Nanobody edits against an MxaD family protein

An aspartate in a short loop between two strands is the landmark of the surface examined here, on an MxaD family protein from Piscirickettsiaceae. A second loop and a helix lie nearby.

Target sequence: MKATVSVELSLPHSLETIWALVGPFETMQTWFPGIIDIRIEGTGIGTIRHLTMSDGAIFSDQLTQQSNHQYSYTIVAGEVPFENYLGTVSVIGDNGSSLLKYHATIDVSEENHEPSVAFLSELYTNAFGNVKGMLAKT

Starting nanobody: QVQLVESGGGLVQPGGSLRLSCAASGFTLSDYNMNWYRQVPGQGLEWVTSILVDGKIYYADSVKGRFTVSRDNPKSTVSLQMNSLKPEDTGVYYCMARLAGSIFKKHWGQGTQVTVSS

The two are predicted to dock like this:
């Protein structure tokens, strides 16, 4: 079955400030908590980031789309209970306020649906909480 | 019944050492990536170290060179040797097991208190 996970956070910062932190595909570890090792292969569209998480989980993500203040990626390797992951990070700006978004779609079994949605939702929520804390210090 | 039980916590002076133990039961330890976390008062849960099923070991920067993790799969135990302890190492230390190949199968221990104070 298909599932969607979306997390949004409004921040009192310019779009450019937020995107400087979250926009580079290759430096995800600077803002996304729990990444203990990262290795990059390639450049531009098709770049792969190999992530090792603090709990031992391993993911290889591939950049598939990039535009102004948005990028999308797939998971090309990892022991996840879902398929066809498409993740999108984006920022929509306004005068002095911006909306940071993380959106994902997956194909998943009925058994793993609720656990997968909860996992991704908590993961993105924790990451955006960290971004908020980092930007508040500037 | 799955259980993780931490032990070996206590009060120690700065510069001292402690050895924590995590005893596992109800599952095959060799199938699990094993982790130590700590809860520092007034701060969130902090990752300390991991020892994977393939033997790879990772440490948080704050503990590298001072802490050593090991596992004994036949005895179903994981150990954390903590040397050169500092007041900032004070907290409740938790053992966590994650089944290799599954992002959902986690087991947490109850925690053991470590206090570093003169």
């Amino acid at each position: 079955m298909k599932a969607t996970v979306s997390v949004e956070l409004s921040l009192p910062h310019s779009l450019e400030t937020i995107w400087a932190l979250v926009g580079p595909f290759e430096t995800m570890q600077t803002w996304f908590p729990g990444i203990i090792d990262i290795r990059i292969e390639g450049t531009g569209i098709g770049t792969i980031r190999h992530l090792t998480m603090s709990d031992g989980a391993i993911f290889s993500d591939q950049l598939t789309q990039q535009s102004n203040h948005q990028y999308s990626y797939t998971i090309v390797a990892g022991e996840v209970p879902f398929e066809n992951y498409l993740g999108t990070v984006s920022v929509i700006g306004d005068n002095g306020s911006s909306l940071l978004k993380y959106h994902a779609t997956i194909d998943v079994s009925e058994e793993n649906h609720e656990p997968s949605v909860a996992f991704l939702s908590e993961l993105y929520t924790n990451a955006f909480g960290n971004v908020k804390g980092m930007l508040a210090k500037t | 019944q799955v259980q993780l039980v931490e032990s070996g916590g206590g009060l120690v002076q700065p510069g001292g050492s402690l050895r924590l133990s995590c005893a596992a039961s109800g599952f095959t330890l060799s199938d699990y990536n094993m982790n130590w976390y700590r809860q520092v008062p007034g701060q969130g849960l902090e990752w300390v170290t991991s020892i994977l099923v393939d033997g790879k070991i990772y440490y948080a920067d704050s503990v590298k060179g001072r802490f050593t993790v090991s596992r004994d799969n036949p005895k179903s135990t994981v150990s954390l040797q903590m040397n050169s302890l500092k007041p900032e190492d004070t907290g409740v230390y938790y053992c966590m097991a994650r089944l290799a190949g599954s992002i959902f199968k986690k087991h947490w221990g109850q925690g053991t208190q470590v206090t570093v104070s003169s």

All structures and binding effects described here were computed, and none was measured in an experiment. Residues are numbered sequentially along each chain, without an antibody numbering scheme. Each variant was made from the best design so far, called the baseline, and compared with it.

S102G, in the binder's CDR3, was predicted to be harmless but no help, and was not kept. Neither the starting design nor this variant could be placed reliably on the target, so removing the serine side chain had no interpretable effect on contacts.

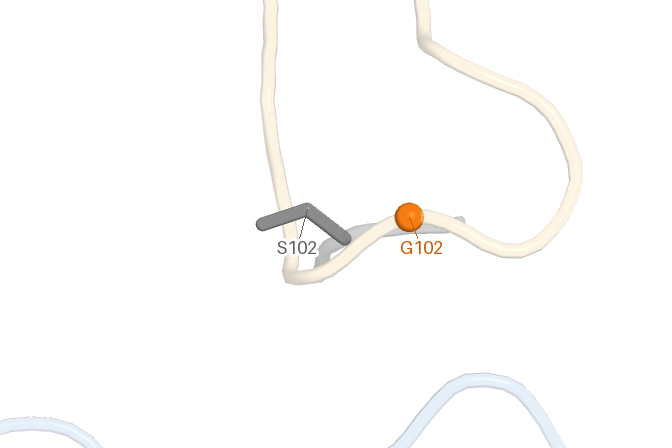
Binder edit S102G, with no target residue near enough to draw; close-ups show old side chains in gray, new ones in orange and target residues in blue. These views use one predicted model apiece and draw its polar contacts as dashes; the text follows the consensus of the predictions, so the two can differ.

R98T, also in CDR3, was disfavored by the calculation. It replaced a long, positive side chain with a short, neutral one, but with both poses uncertain, no contact explained the decline.

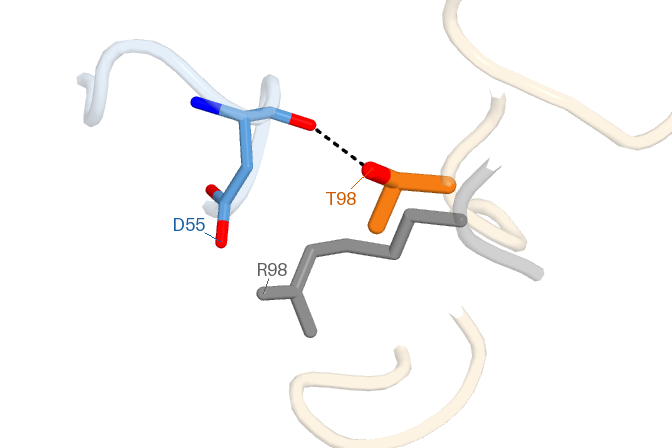
Binder edit R98T beside target D55.

N35W, in CDR1, weakened predicted binding. A small amide became a bulky indole that may have been hard to accommodate, although there was still no dependable pose to check this against.

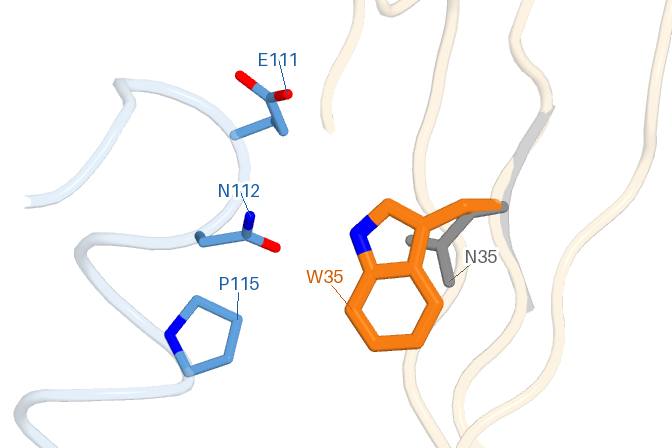
Binder edit N35W with target E111, N112 and P115.

S50V, in CDR2, made predicted binding much stronger and gave a new baseline. The nanobody now had a defined position, with V50 just grazing target I36, S54 and the landmark aspartate, D55. Such light contact hardly explained so large a gain. Valine, being nonpolar and beta-branched, may have firmed up the binder surface facing this loop.

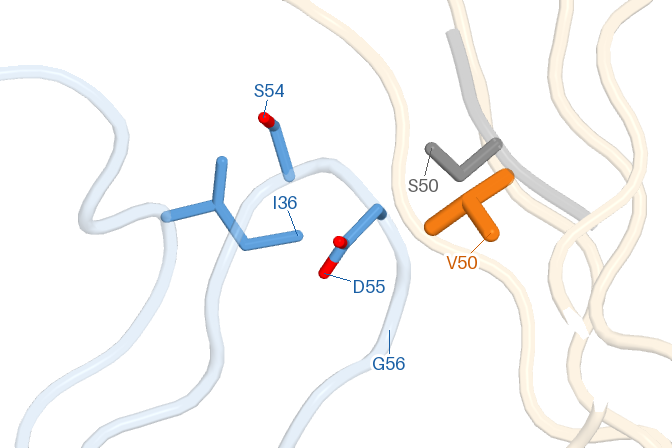
Binder edit S50V with target I36, S54, D55 and G56.

S102N was predicted to be helpful and was carried forward. The serine had brushed target E79, whereas the asparagine had no consistent partner, and binder R98 lost a hydrogen bond to the backbone of target G56. These contacts did not account for the improvement.

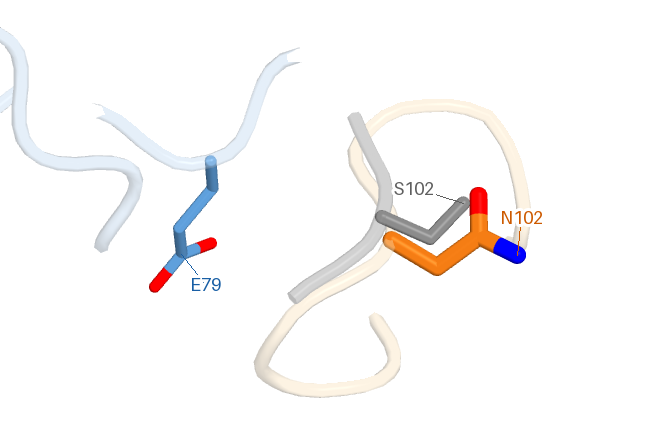
Binder edit S102N near target E79.

F104L, in CDR3, was predicted to be harmful. The phenylalanine had rested against target P81 in the second loop and P115, S116 and F119 in the helix, and leucine kept all but S116. Binder I103 also lost target P81, and binder Y37 lost its hydrogen bond to target S54. In CDR1, N33 moved its hydrogen bond from the backbone of target D55 to that of G56, while binder N35 took up D55. The smaller side chain may have shifted how the whole nanobody sat.

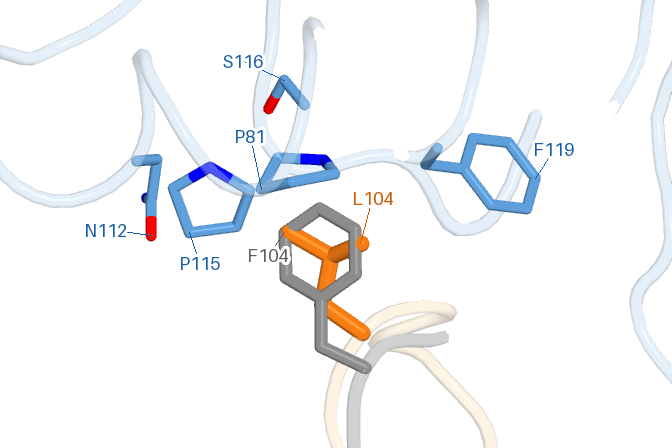
Binder edit F104L with target P81, P115, S116 and F119.

G101K, in CDR3, was strongly disfavored by the calculation. The glycine's backbone had formed a hydrogen bond with target E79, and with lysine there was no longer a reliable pose. A positive charge near a glutamate might look attractive, but this version of the loop apparently could not accommodate it.

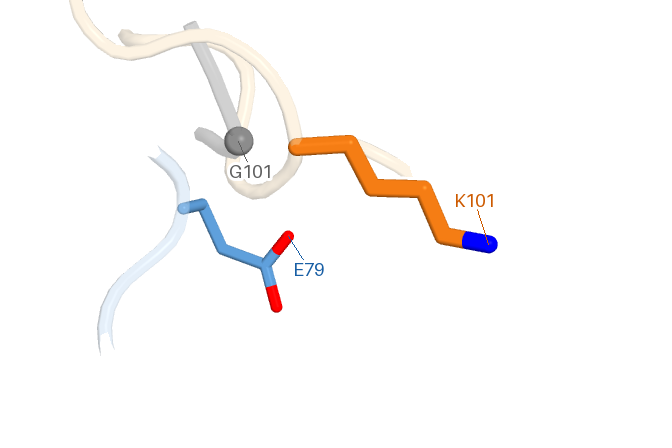
Binder edit G101K beside target E79.

Predicted binding was weaker with L99P. Neither residue at this CDR3 position stayed in contact with the target, yet hydrogen bonds disappeared between binder N33 and the target D55 backbone, and between binder Y37 and target S54. Proline restricts the backbone, so the effect may have been transmitted through loop shape.

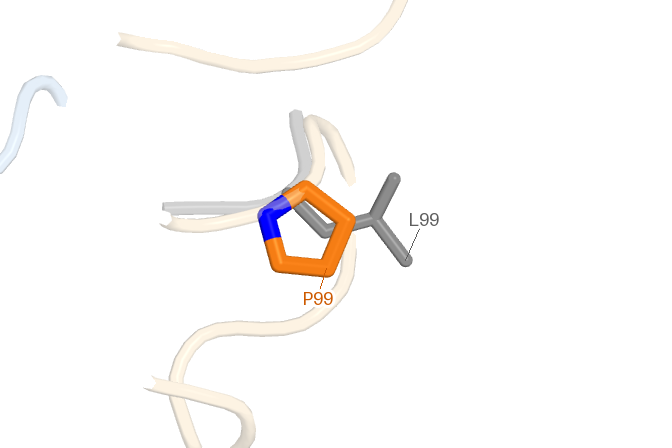
Binder edit L99P, with no target residue close enough to show.

N35F made predicted binding much weaker. The asparagine had only skimmed target S54 and D55, but the phenylalanine variant could not be placed with confidence. Together with the earlier tryptophan, this suggested that position 35 had little room for an aromatic ring.

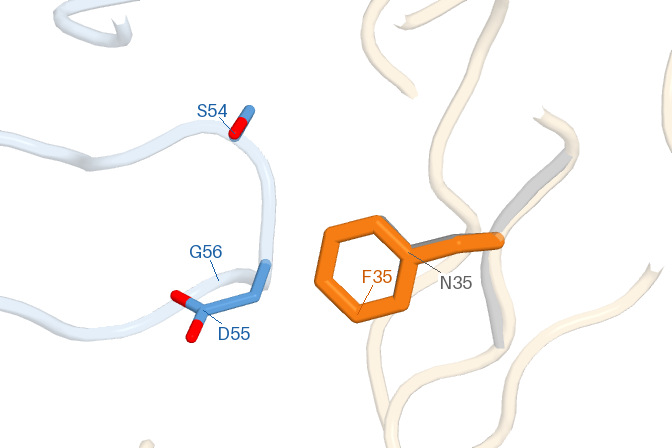
Binder edit N35F with target S54, D55 and G56.

N35T, R98A and G101K, made together, were favored by the calculation, and all three entered the baseline. T35 stayed at the fringe of target S54 and D55. Binder R98 had formed salt bridges with target D55 and E79, lain against D55 and A57, and hydrogen-bonded to the D55 backbone; alanine retained only a faint contact with D55. Binder K101 merely grazed target E79, without the glycine's backbone hydrogen bond.

Elsewhere, binder N33 switched its hydrogen bond from the target D55 backbone to G56 and joined binder L52 in packing there, while binder I103 lost target E79 and P81. No single edit could be credited. Still, a lysine predicted to be very harmful alone was acceptable in this company, perhaps because removing the arginine relieved crowding or charge repulsion within CDR3.

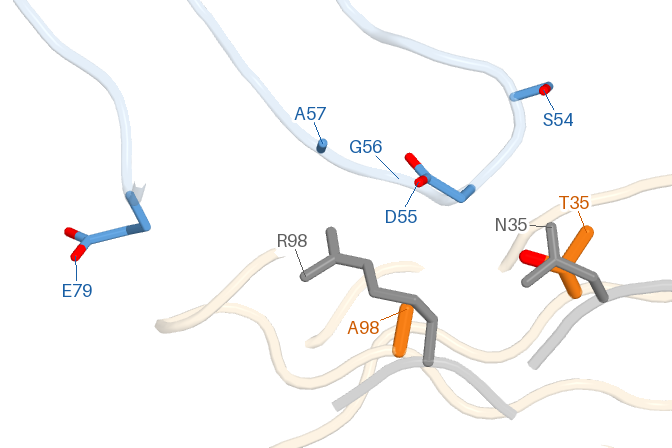
Binder edits R98A and N35T with target S54, D55, G56, A57 and E79.

The CDR3 pair I103Y and F104T strengthened predicted binding and was kept. The isoleucine had touched target F59 and F119. Tyrosine preserved these contacts and extended to target A57, I58, G78 and E79, with a hydrogen bond to the I58 backbone and a backbone-to-backbone bond with E79. A ring tipped with a hydroxyl plausibly suited this mixture of aromatic side chains and accessible backbone.

T104 kept target P81, P115 and F119 but gave up S116, as leucine had. Binder N102 gained target P81, and binder Y58 lost target D37. The contacts pointed toward the tyrosine as the source of the gain, but neither edit was tried alone.

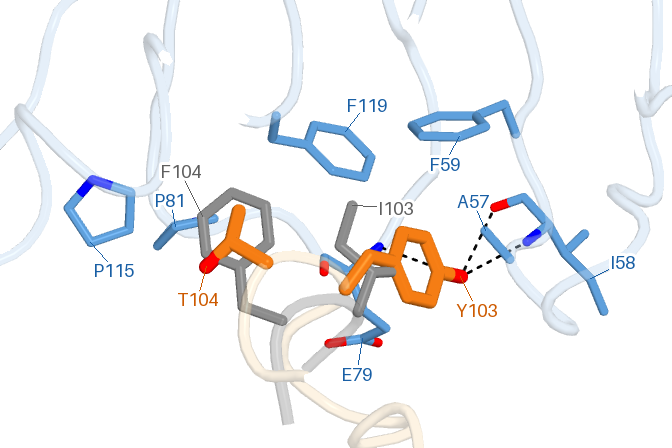
Binder edits I103Y and F104T with target I58, F59, E79, P81, P115 and F119.

T35N combined with Y103G was predicted to be very harmful, and left no trustworthy pose. Removing the tyrosine's broad packing was the likelier cause, since earlier baselines had tolerated asparagine at binder position 35, though this variant did not separate the edits.

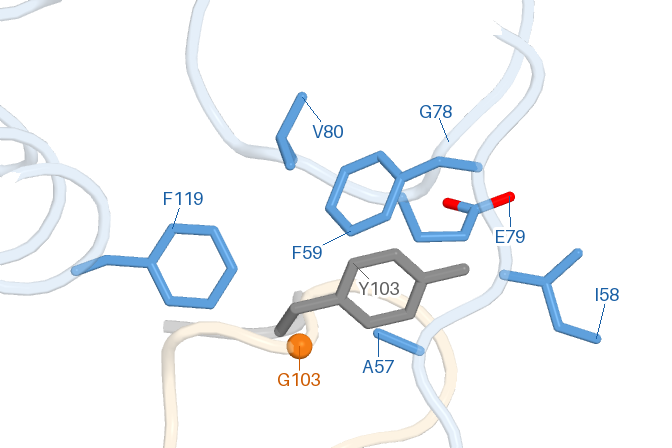
Binder edit Y103G with target A57, I58, F59, E79 and F119.

The calculation disfavored T104P. Proline held on to target F119 but lost P81 and P115, and binder N102 also came away from P81. Binder Y103 exchanged its packing and hydrogen bond at target I58 for similar contacts with D55, while binder Y58 regained target D37. A stiffer backbone next door may have steered the tyrosine away from its earlier seat.

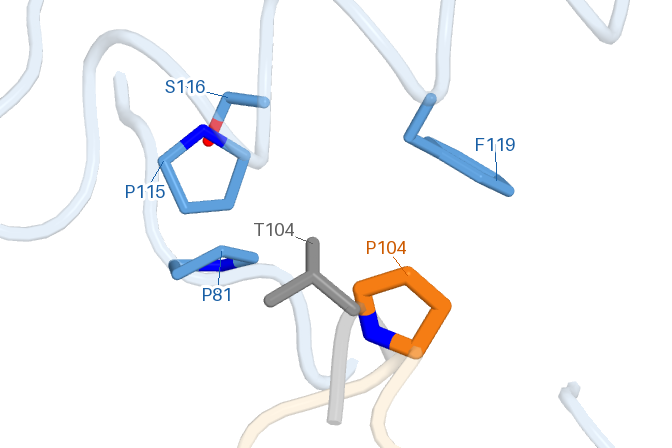
Binder edit T104P with target P81, P115, S116 and F119.

With Y103W, predicted binding was much weaker. The tyrosine had spanned the target's strand, second loop and helix, whereas the tryptophan variant had no well-defined placement. Aromatic character alone appeared insufficient, possibly because the indole is wider and lacks the hydroxyl.

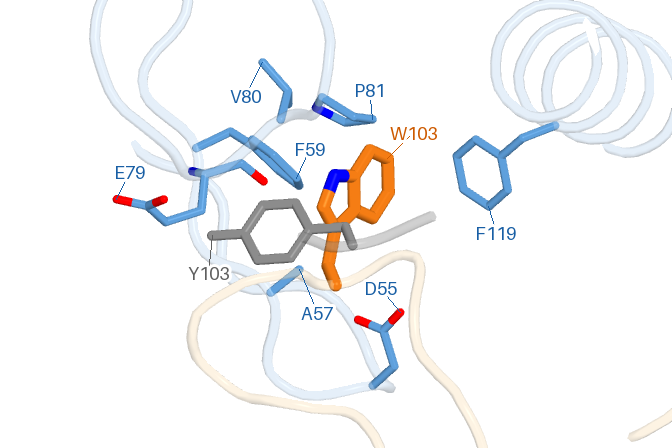
Binder edit Y103W with target D55, A57, F59, E79 and F119.

N33K, in CDR1, was predicted to be highly harmful. Lysine kept the asparagine's packing and backbone hydrogen bond at target G56 and added a salt bridge to E79. Binder N102 also gained a hydrogen bond to target N112, and binder Y58 touched target D37. However, binder Y103 lost target I58 and G78 and redirected its hydrogen bond to D55. As with T104P, disturbing the tyrosine may have cost more than the new contacts returned.

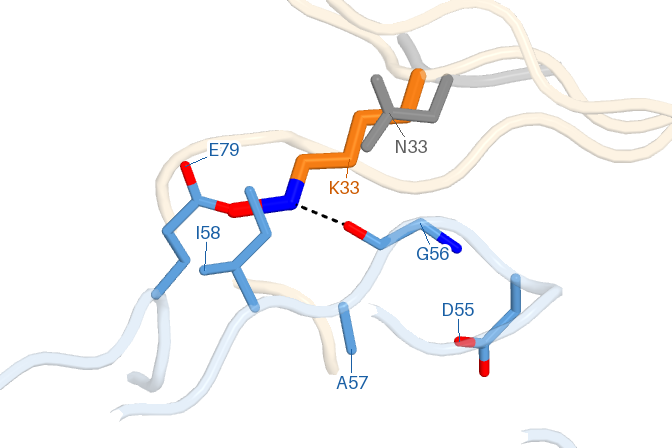
Binder edit N33K with target D55, G56, A57, I58 and E79.

Y103L was heavily disfavored by the calculation. Leucine preserved the backbone-to-backbone bond with target E79 but packed only against A57, and the hydrogen bond to I58 was gone. It apparently lacked the reach, flat face and polar tip to replace tyrosine.

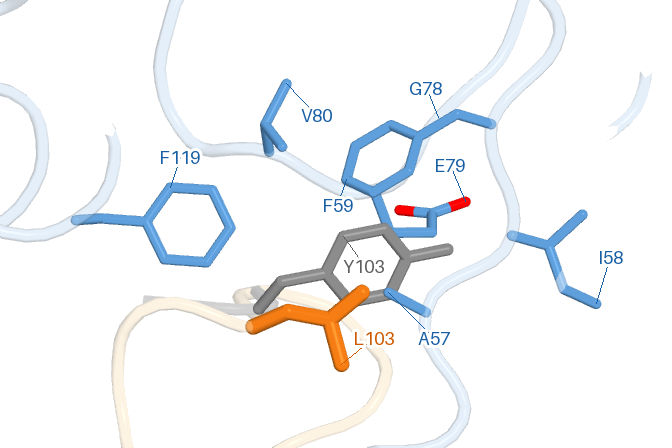
Binder edit Y103L with target A57, I58, F59, G78, E79 and F119.

The best design overall was the variant that introduced I103Y and F104T, which also carried N35T, S50V, R98A, G101K and S102N. Its predicted binding was much stronger than that of the starting nanobody, and its interface was modelled with confidence.

Final sequence: QVQLVESGGGLVQPGGSLRLSCAASGFTLSDYNMTWYRQVPGQGLEWVTVILVDGKIYYADSVKGRFTVSRDNPKSTVSLQMNSLKPEDTGVYYCMAALAKNYTKKHWGQGTQVTVSS

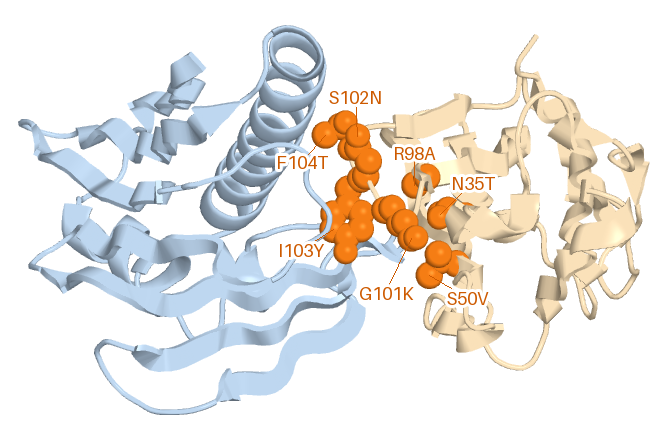
The final complex, with the target in pale blue, the binder in pale orange and side chains that differ from the start as orange spheres.

Overall, the predictions favored a tyrosine at binder position 103, lying across target A57 to F59, G78, E79 and F119 and hydrogen-bonded to the I58 and E79 backbones. Beside it, binder N102 and T104 covered target P81, with the threonine reaching P115 and F119. Around the aspartate loop, binder N33 and L52 met target G56, binder M96 packed against target D55, and binder K106 formed a salt bridge with it. The binder's aromatic W47 and Y58 covered target I36, with W47 also bonding to the target S54 backbone and Y58 touching target T52.

The calculation preferred compact side chains facing that loop: valine at binder position 50, asparagine at 33, and threonine or asparagine at 35. It disfavored aromatic rings at 35, proline at 99 or 104, leucine in place of F104, and tryptophan or leucine at 103. Lysine near target E79 was no shortcut to stronger predicted binding, being disfavored at binder position 33 despite a salt bridge and accepted at 101 only alongside N35T and R98A.